Designing an antibody Fv against a helix-turn-helix protein

The target is a helix-turn-helix domain-containing protein from Pseudomonadota: MDHVEISYRLRRIGKTQADIARNLGVSPGVVSNVIHGRITSFTVASHIAALIGHEVSELWPSIYVFRPRKIRGGER

The starting Fv, with heavy (H:) and light (L:) chains each numbered sequentially: VH: EVQLVESGGGLVKPGGSLKLSCAASGFTIEDYFMSWVRQSPEKRLEWVATIDPEDDTTYYPDSVKGRFTISRDNAKNTLYLQMSSLRSDDTAIYYCTRTYPNAWRFEYWGQGTILTVSS VL: DIVVTQSPKFMSTSAGDRVSITCKARQDVSRLFNWYQQKPGQSPKLLIYRANKRFTGVPDRFTGSGSGTDFTLTISSVQSEDVADYFCQQGLSLPLTFGAGTKLELK

Co-folded model of the target and the binder:
């Protein structure tokens, strides 16, 4: 799912990126970068996926694996 | 089978310290979000701490921030809660949980260990 | 903090009856809302997540519904093993918060 569709679905439920940042205690820039796939955060990605009724792998199929792991041996 | 077994609870005076342990089996704790949730004598549930396996980021409510520290030993497959500056309102059953950040659900719970803070 | 109000506090019913437990969040939490069951002498167990999804092993007589601020857990035909305390929890905003619980008893 591309970032335009994700942003559209968030807007339809009345959630802004600033709202998400506030709810999780992260910067709005982090939320934007996760939506665009520029950085990884399983916490932020999972929260966004939950808001629009999905699992993380459905929104970012090439970035996140099923169970979260500490990113160390899987760094690219 | 997922199992979580808490230990280390007891009776402590106000201002005291105590460390709880949670032994995990049936999964590798290193791969999962883990939390502590407590239940007061009035049966109220309160989230206490969460640790993110990705980078070991920790989260706490204001009620315990600065007094409690969640940590883990991946080699022992064990979660910890270090508690200090204990108060009577910290009296509760403390549960270890395996947590998933998609809607912040607490998927599996241990049996709990009892902390009593009393003069 | 998002306060969650749960009702009723106590419910007495007969086996086979349909019962509903409600929670209200003071702010819109979308569908980020979970339900737990705690049988006597046991720890809580996850029943429902994201408002209406049953967790592994949960019987289909348990259904969740709602979005925004109003959420309902329904048991379509109460069984004797459903005697428990039930708790709801919002998962939108840290700190995570729970309802005060509902005790379900059989007559």

Every structure and every change in binding described here comes from computation, not measurement.

Does the mutant with H:Tyr100→Ile and H:Arg105→Trp retain less affinity for the target than the starting design?

Prediction: Yes, it retains less. H:Tyr100 rests against target Phe42 and H:Arg105 grazes target Glu55, but neither replacement keeps a steady contact. The salt bridge from L:Arg50 to target Glu55 also disappears. Lost aromatic packing and charge pairing may both contribute.

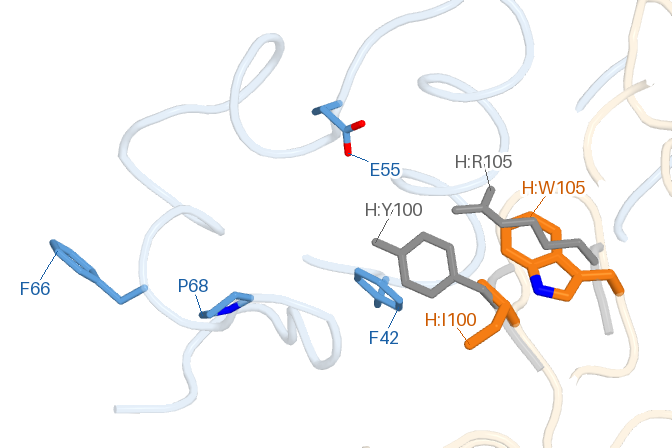
H:Tyr100→Ile and H:Arg105→Trp near target Phe42 and Glu55, with old side chains gray, new ones orange and target residues blue. Throughout, dashed lines are the polar contacts of just the one model drawn; the text counts only contacts that most of the models share.

What do H:Glu54→Thr and H:Trp104→Arg do to the strength of the starting complex?

Prediction: They weaken it greatly. H:Glu54 originally hydrogen-bonds to the backbone of target Phe42, while H:Trp104 lies against target Leu24 and Thr43. The mutant cannot be placed reliably, so its contacts are unknown. A charge may suit that partly hydrophobic patch poorly, though either substitution could be responsible.

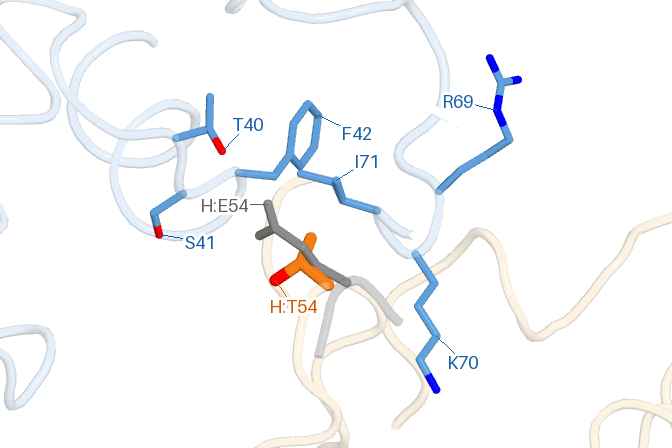
H:Glu54→Thr, overlaid on the earlier pose, near target Ser41, Phe42 and Ile71.

If the mutant with H:Pro53→Met and H:Glu54→Asp were made, would it lose grip relative to the start?

Prediction: No, its grip would tighten. H:Met53 reaches target Phe42, where proline has no steady contact. The shorter H:Asp54 keeps the backbone hydrogen bond and nestles against target Phe42 instead of Ile71. Fuller packing around that residue plausibly outweighs a lost hydrogen bond between H:Asp52 and target Thr43. Both substitutions carry forward.

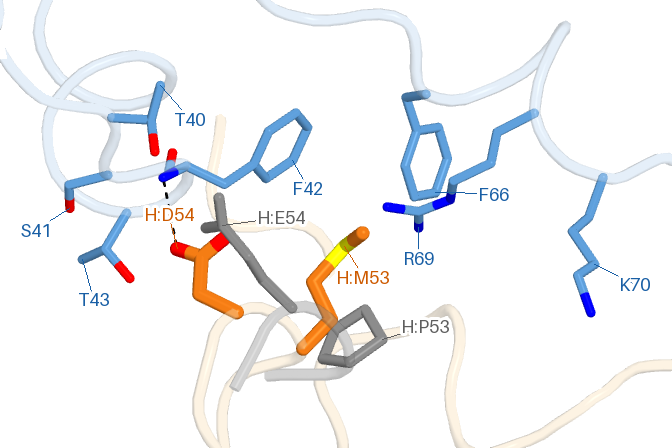
H:Pro53→Met and H:Glu54→Asp beside target Ser41, Phe42 and Thr43.

Would H:Pro101→Thr with L:Arg50→Ile leave the Fv binding any differently from the best design so far?

Prediction: Yes, far more weakly. H:Pro101 sits against target Phe42 and Ser46, and L:Arg50 touches target Ala50 and pairs with Glu55. No dependable arrangement emerges for the mutant. Losing proline's rigidity in CDR-H3, arginine's charge, or both could explain this.

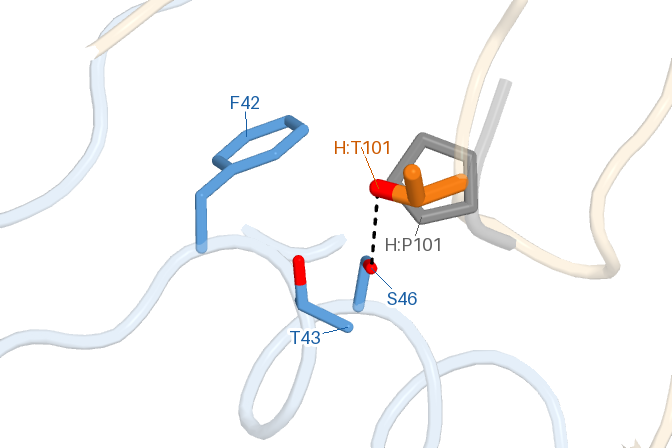
H:Pro101→Thr beside target Phe42, Thr43 and Ser46.

Does the mutant with H:Phe33→Ile and L:Arg50→Asn retain less affinity than the best design so far?

Prediction: Yes, it holds less. H:Phe33 covers target Phe42 and Thr43, whereas isoleucine only brushes Thr43. The short, neutral L:Asn50 loses both the contact with target Ala50 and the salt bridge to Glu55. The Fv also shifts, giving up hydrogen bonds to target Lys15, His47 and His54. The two substitutions' effects cannot be separated.

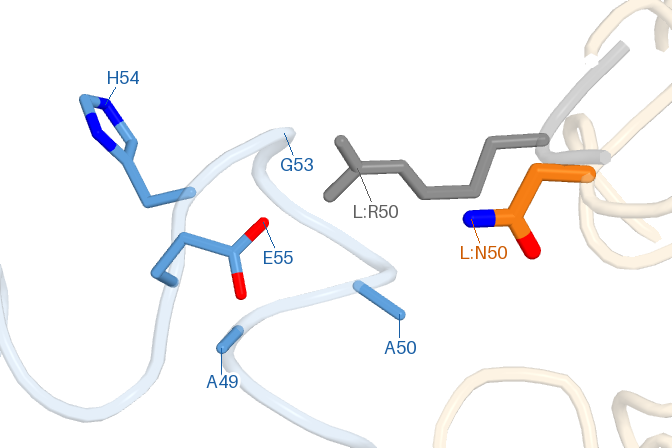
L:Arg50→Asn near target Ala50, His54 and Glu55.

What does H:Asp56→Gly do to the strength of the complex?

Prediction: Nothing notable, and it is not kept. Neither residue at this CDR-H2 position steadily touches the target. Nearby H:Asp54 loses its hydrogen bond to the backbone of target Phe42, suggesting that this bond is dispensable.

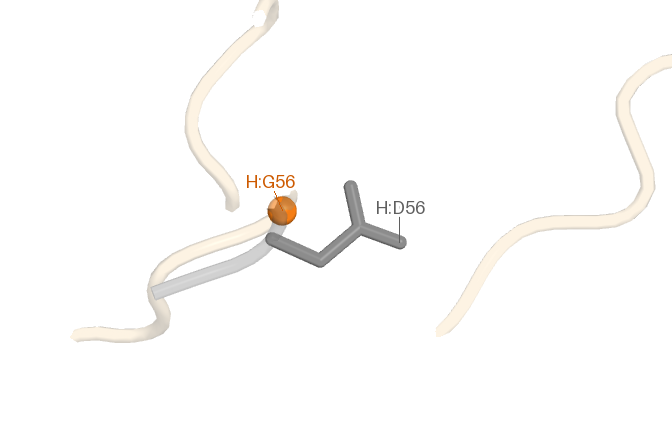
H:Asp56→Gly, with no target residue close enough to draw.

If the mutant with H:Thr28→His and L:Ser93→Gly were made, would it lose grip on the target?

Prediction: No, its grip would stay about the same. Unlike threonine, H:His28 reaches target Arg69 and Arg76, hydrogen-bonding to the latter. Meanwhile, L:Gly93 gives up most of serine's contact with target Asn23. The gain and loss may cancel, or both may be small. Neither substitution is kept.

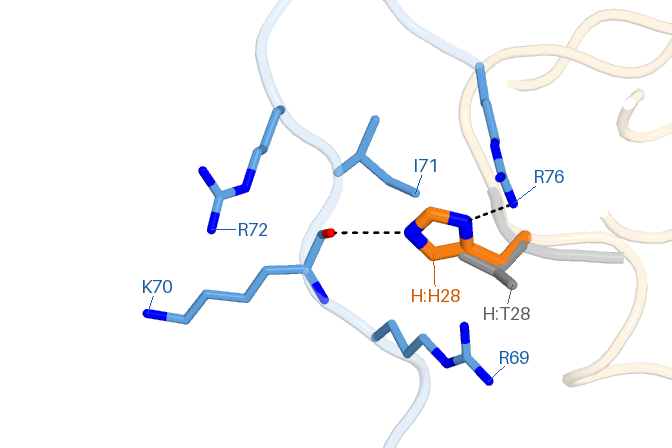
H:Thr28→His near target Arg69 and Arg76.

Would H:Met34→Leu with H:Ala103→Gly leave the Fv binding any differently from the best design so far?

Prediction: Yes, more strongly, and both carry forward. The contacts do not explain why: neither H:Met34 nor H:Leu34 steadily meets the target, and H:Gly103 skims target Ala50 just as alanine does. Altered internal packing or loop flexibility is only a possibility.

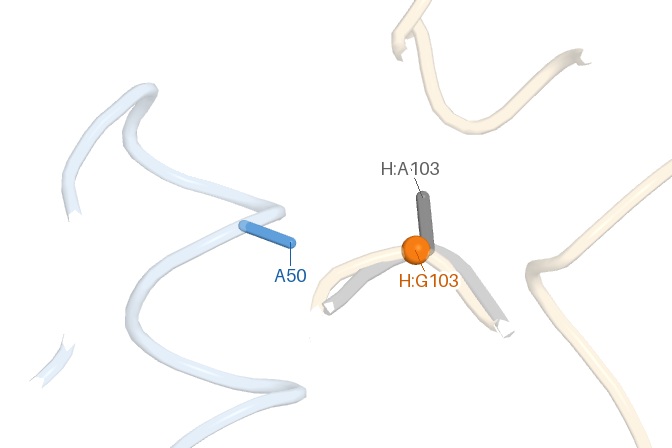
H:Ala103→Gly beside target Ala50.

Does the mutant with H:Pro101→Leu and L:Ser93→Leu retain less affinity than the best design so far?

Prediction: Yes, far less. Beforehand, H:Pro101 fits against target Phe42 and Ser46, and L:Ser93 against target Asn23. Afterwards, the modelled complex is too uncertain to read. Both mutants lacking this proline fare badly, which suggests it matters, although each carries a second substitution.

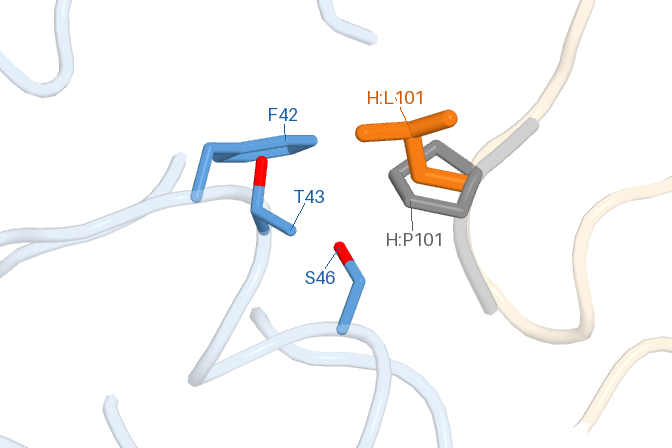
H:Pro101→Leu beside target Phe42, Thr43 and Ser46.

What do H:Asn102→Tyr and L:Leu92→Tyr do to the strength of the complex?

Prediction: They weaken it severely. H:Asn102 hydrogen-bonds to the target backbone at Ser46 and His54; tyrosine lies along the helix there but makes neither bond. L:Tyr92 keeps leucine's contacts with target Asn23 and His47 and adds hydrogen bonds to target Lys15 and Asn23, yet the Fv shifts. The new contacts apparently cannot repay the cost of losing a compact amide or accommodating bulky rings.

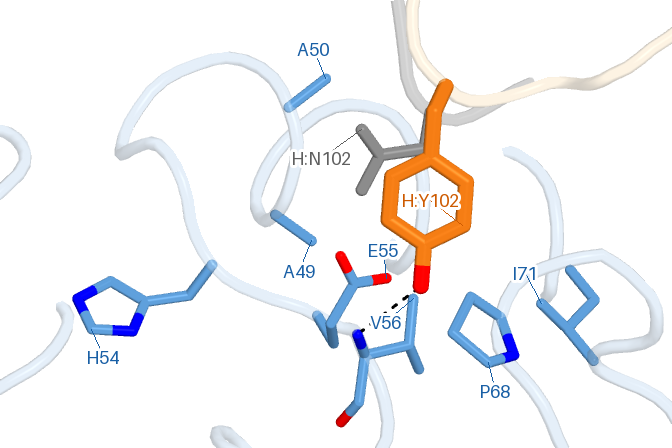
H:Asn102→Tyr near target Ala49, Ala50 and His54.

If the H:Phe33→His mutant were made, would it lose grip on the target?

Prediction: No, it would hold more tightly than the best design so far. In CDR-H1, phenylalanine's packing against target Phe42 and Thr43 gives way to a hydrogen bond with Thr43, which H:Pro101 now also touches. Histidine probably suits the threonine hydroxyl because it offers a polar partner, as neither phenylalanine nor isoleucine can. The substitution carries forward.

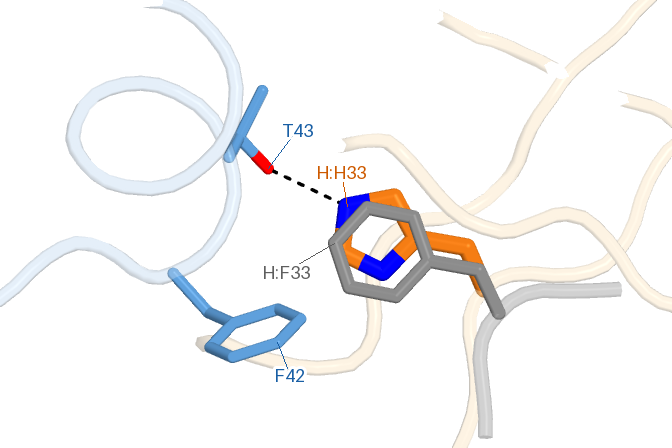
H:Phe33→His beside target Phe42 and Thr43.

Would H:Asp55→Ala leave the Fv binding any differently from the best design so far?

Prediction: No, essentially no differently. Neither side chain has a lasting target contact, so this CDR-H2 charge seems to contribute little. Aspartate stays.

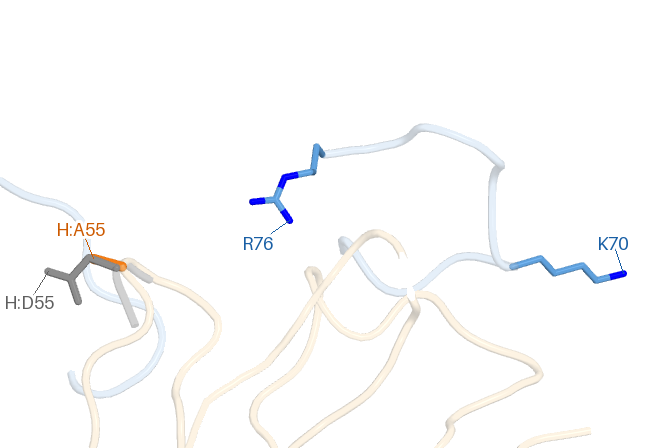
H:Asp55→Ala near target Lys70 and Arg76.

Does the H:Met53→Tyr mutant retain less affinity than the best design so far?

Prediction: No, it retains about the same. Tyrosine preserves methionine's packing against target Phe42, touches target Pro68, and hydrogen-bonds to the backbone of Pro68 and Arg69. The shared Phe42 contact may be what counts, with the new bonds merely replacing bonds to water. Methionine stays.

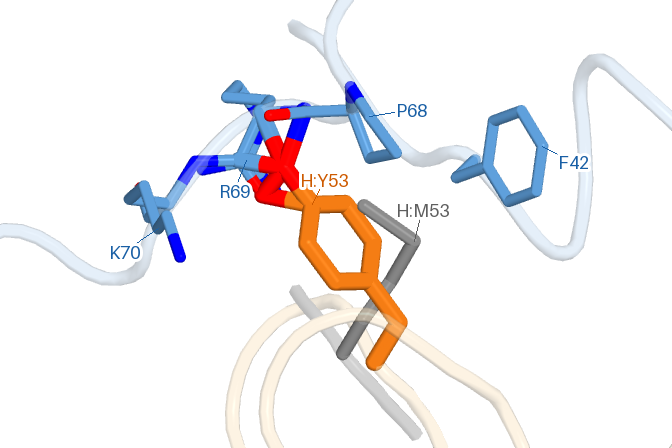
H:Met53→Tyr near target Phe42, Pro68 and Arg69.

What does L:Gly91→Tyr do to the strength of the complex?

Prediction: It weakens it greatly. This CDR-L3 glycine lightly touches target His47, and tyrosine adds only a glancing contact with target Ala50. The Fv shifts, gaining contacts at target Pro68 and Arg69 but parting H:Tyr100, H:Pro101 and H:Trp104 from target Phe42, Thr43 and Leu24, respectively. The ring probably has too little room.

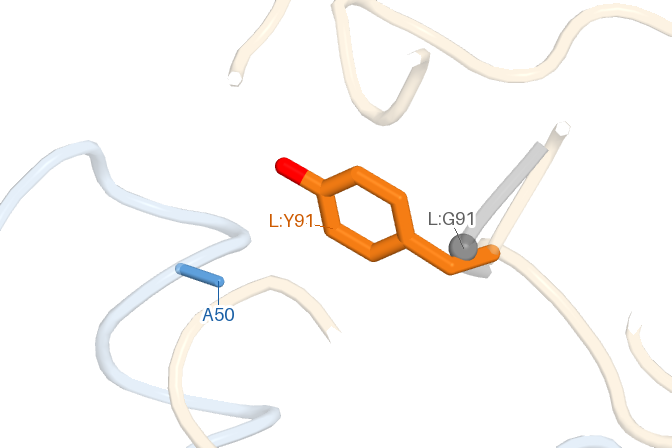
L:Gly91→Tyr beside target Ala50.

If the H:Asp56→Asn mutant were made, would it lose grip on the target?

Prediction: No, its grip would be essentially unchanged, and aspartate stays. Like aspartate and glycine, asparagine makes no steady target contact here, which likely explains the position's tolerance.

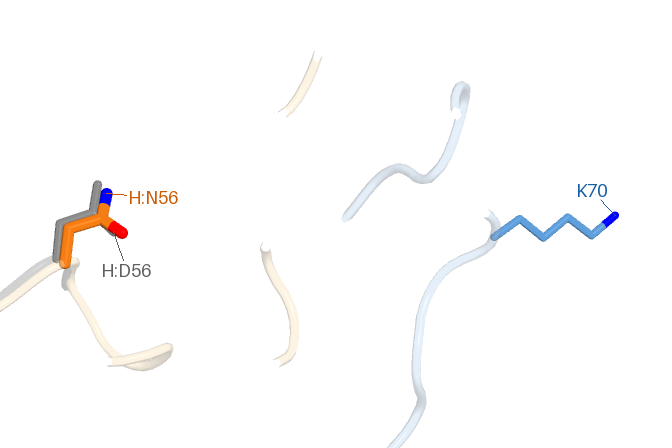
H:Asp56→Asn near target Lys70.

The best design overall carries H:Phe33→His, H:Met34→Leu, H:Pro53→Met, H:Glu54→Asp and H:Ala103→Gly. Its interface is modelled with confidence, and it is predicted to bind far better than the start.

Its sequence is: VH: EVQLVESGGGLVKPGGSLKLSCAASGFTIEDYHLSWVRQSPEKRLEWVATIDMDDDTTYYPDSVKGRFTISRDNAKNTLYLQMSSLRSDDTAIYYCTRTYPNGWRFEYWGQGTILTVSS VL: DIVVTQSPKFMSTSAGDRVSITCKARQDVSRLFNWYQQKPGQSPKLLIYRANKRFTGVPDRFTGSGSGTDFTLTISSVQSEDVADYFCQQGLSLPLTFGAGTKLELK

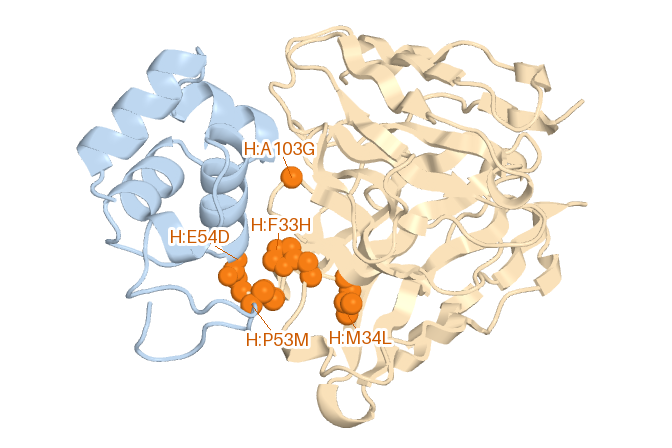
The whole final complex, with the target pale blue, the binder pale orange and side chains that differ from the start as orange spheres.

The predictions favor a binder that surrounds target Phe42 with packing side chains and gives target Thr43 a hydrogen-bond partner. That means methionine or tyrosine at H:53, alongside H:Asp54, H:Tyr100 and H:Pro101, and histidine at H:33, the only gain traced to a single substitution. H:Leu34 and H:Gly103 are favored as a pair.

They also favor keeping the large ring of H:Trp104 against target Leu24, the small amide of H:Asn102 at the backbone of target Ser46 and His54, and the positive L:Arg50 opposite target Glu55, though this evidence comes from paired substitutions. L:Leu92, L:Ser93 and L:Leu94 complete the modelled interface around target Asn23.

The predictions argue against bulk at L:91 and, less directly, against replacing H:Pro101 or putting tyrosines at both H:102 and L:92. Little is expected from changing H:55 or H:56, and extra contacts at the edge are unlikely to make up for a disturbed center.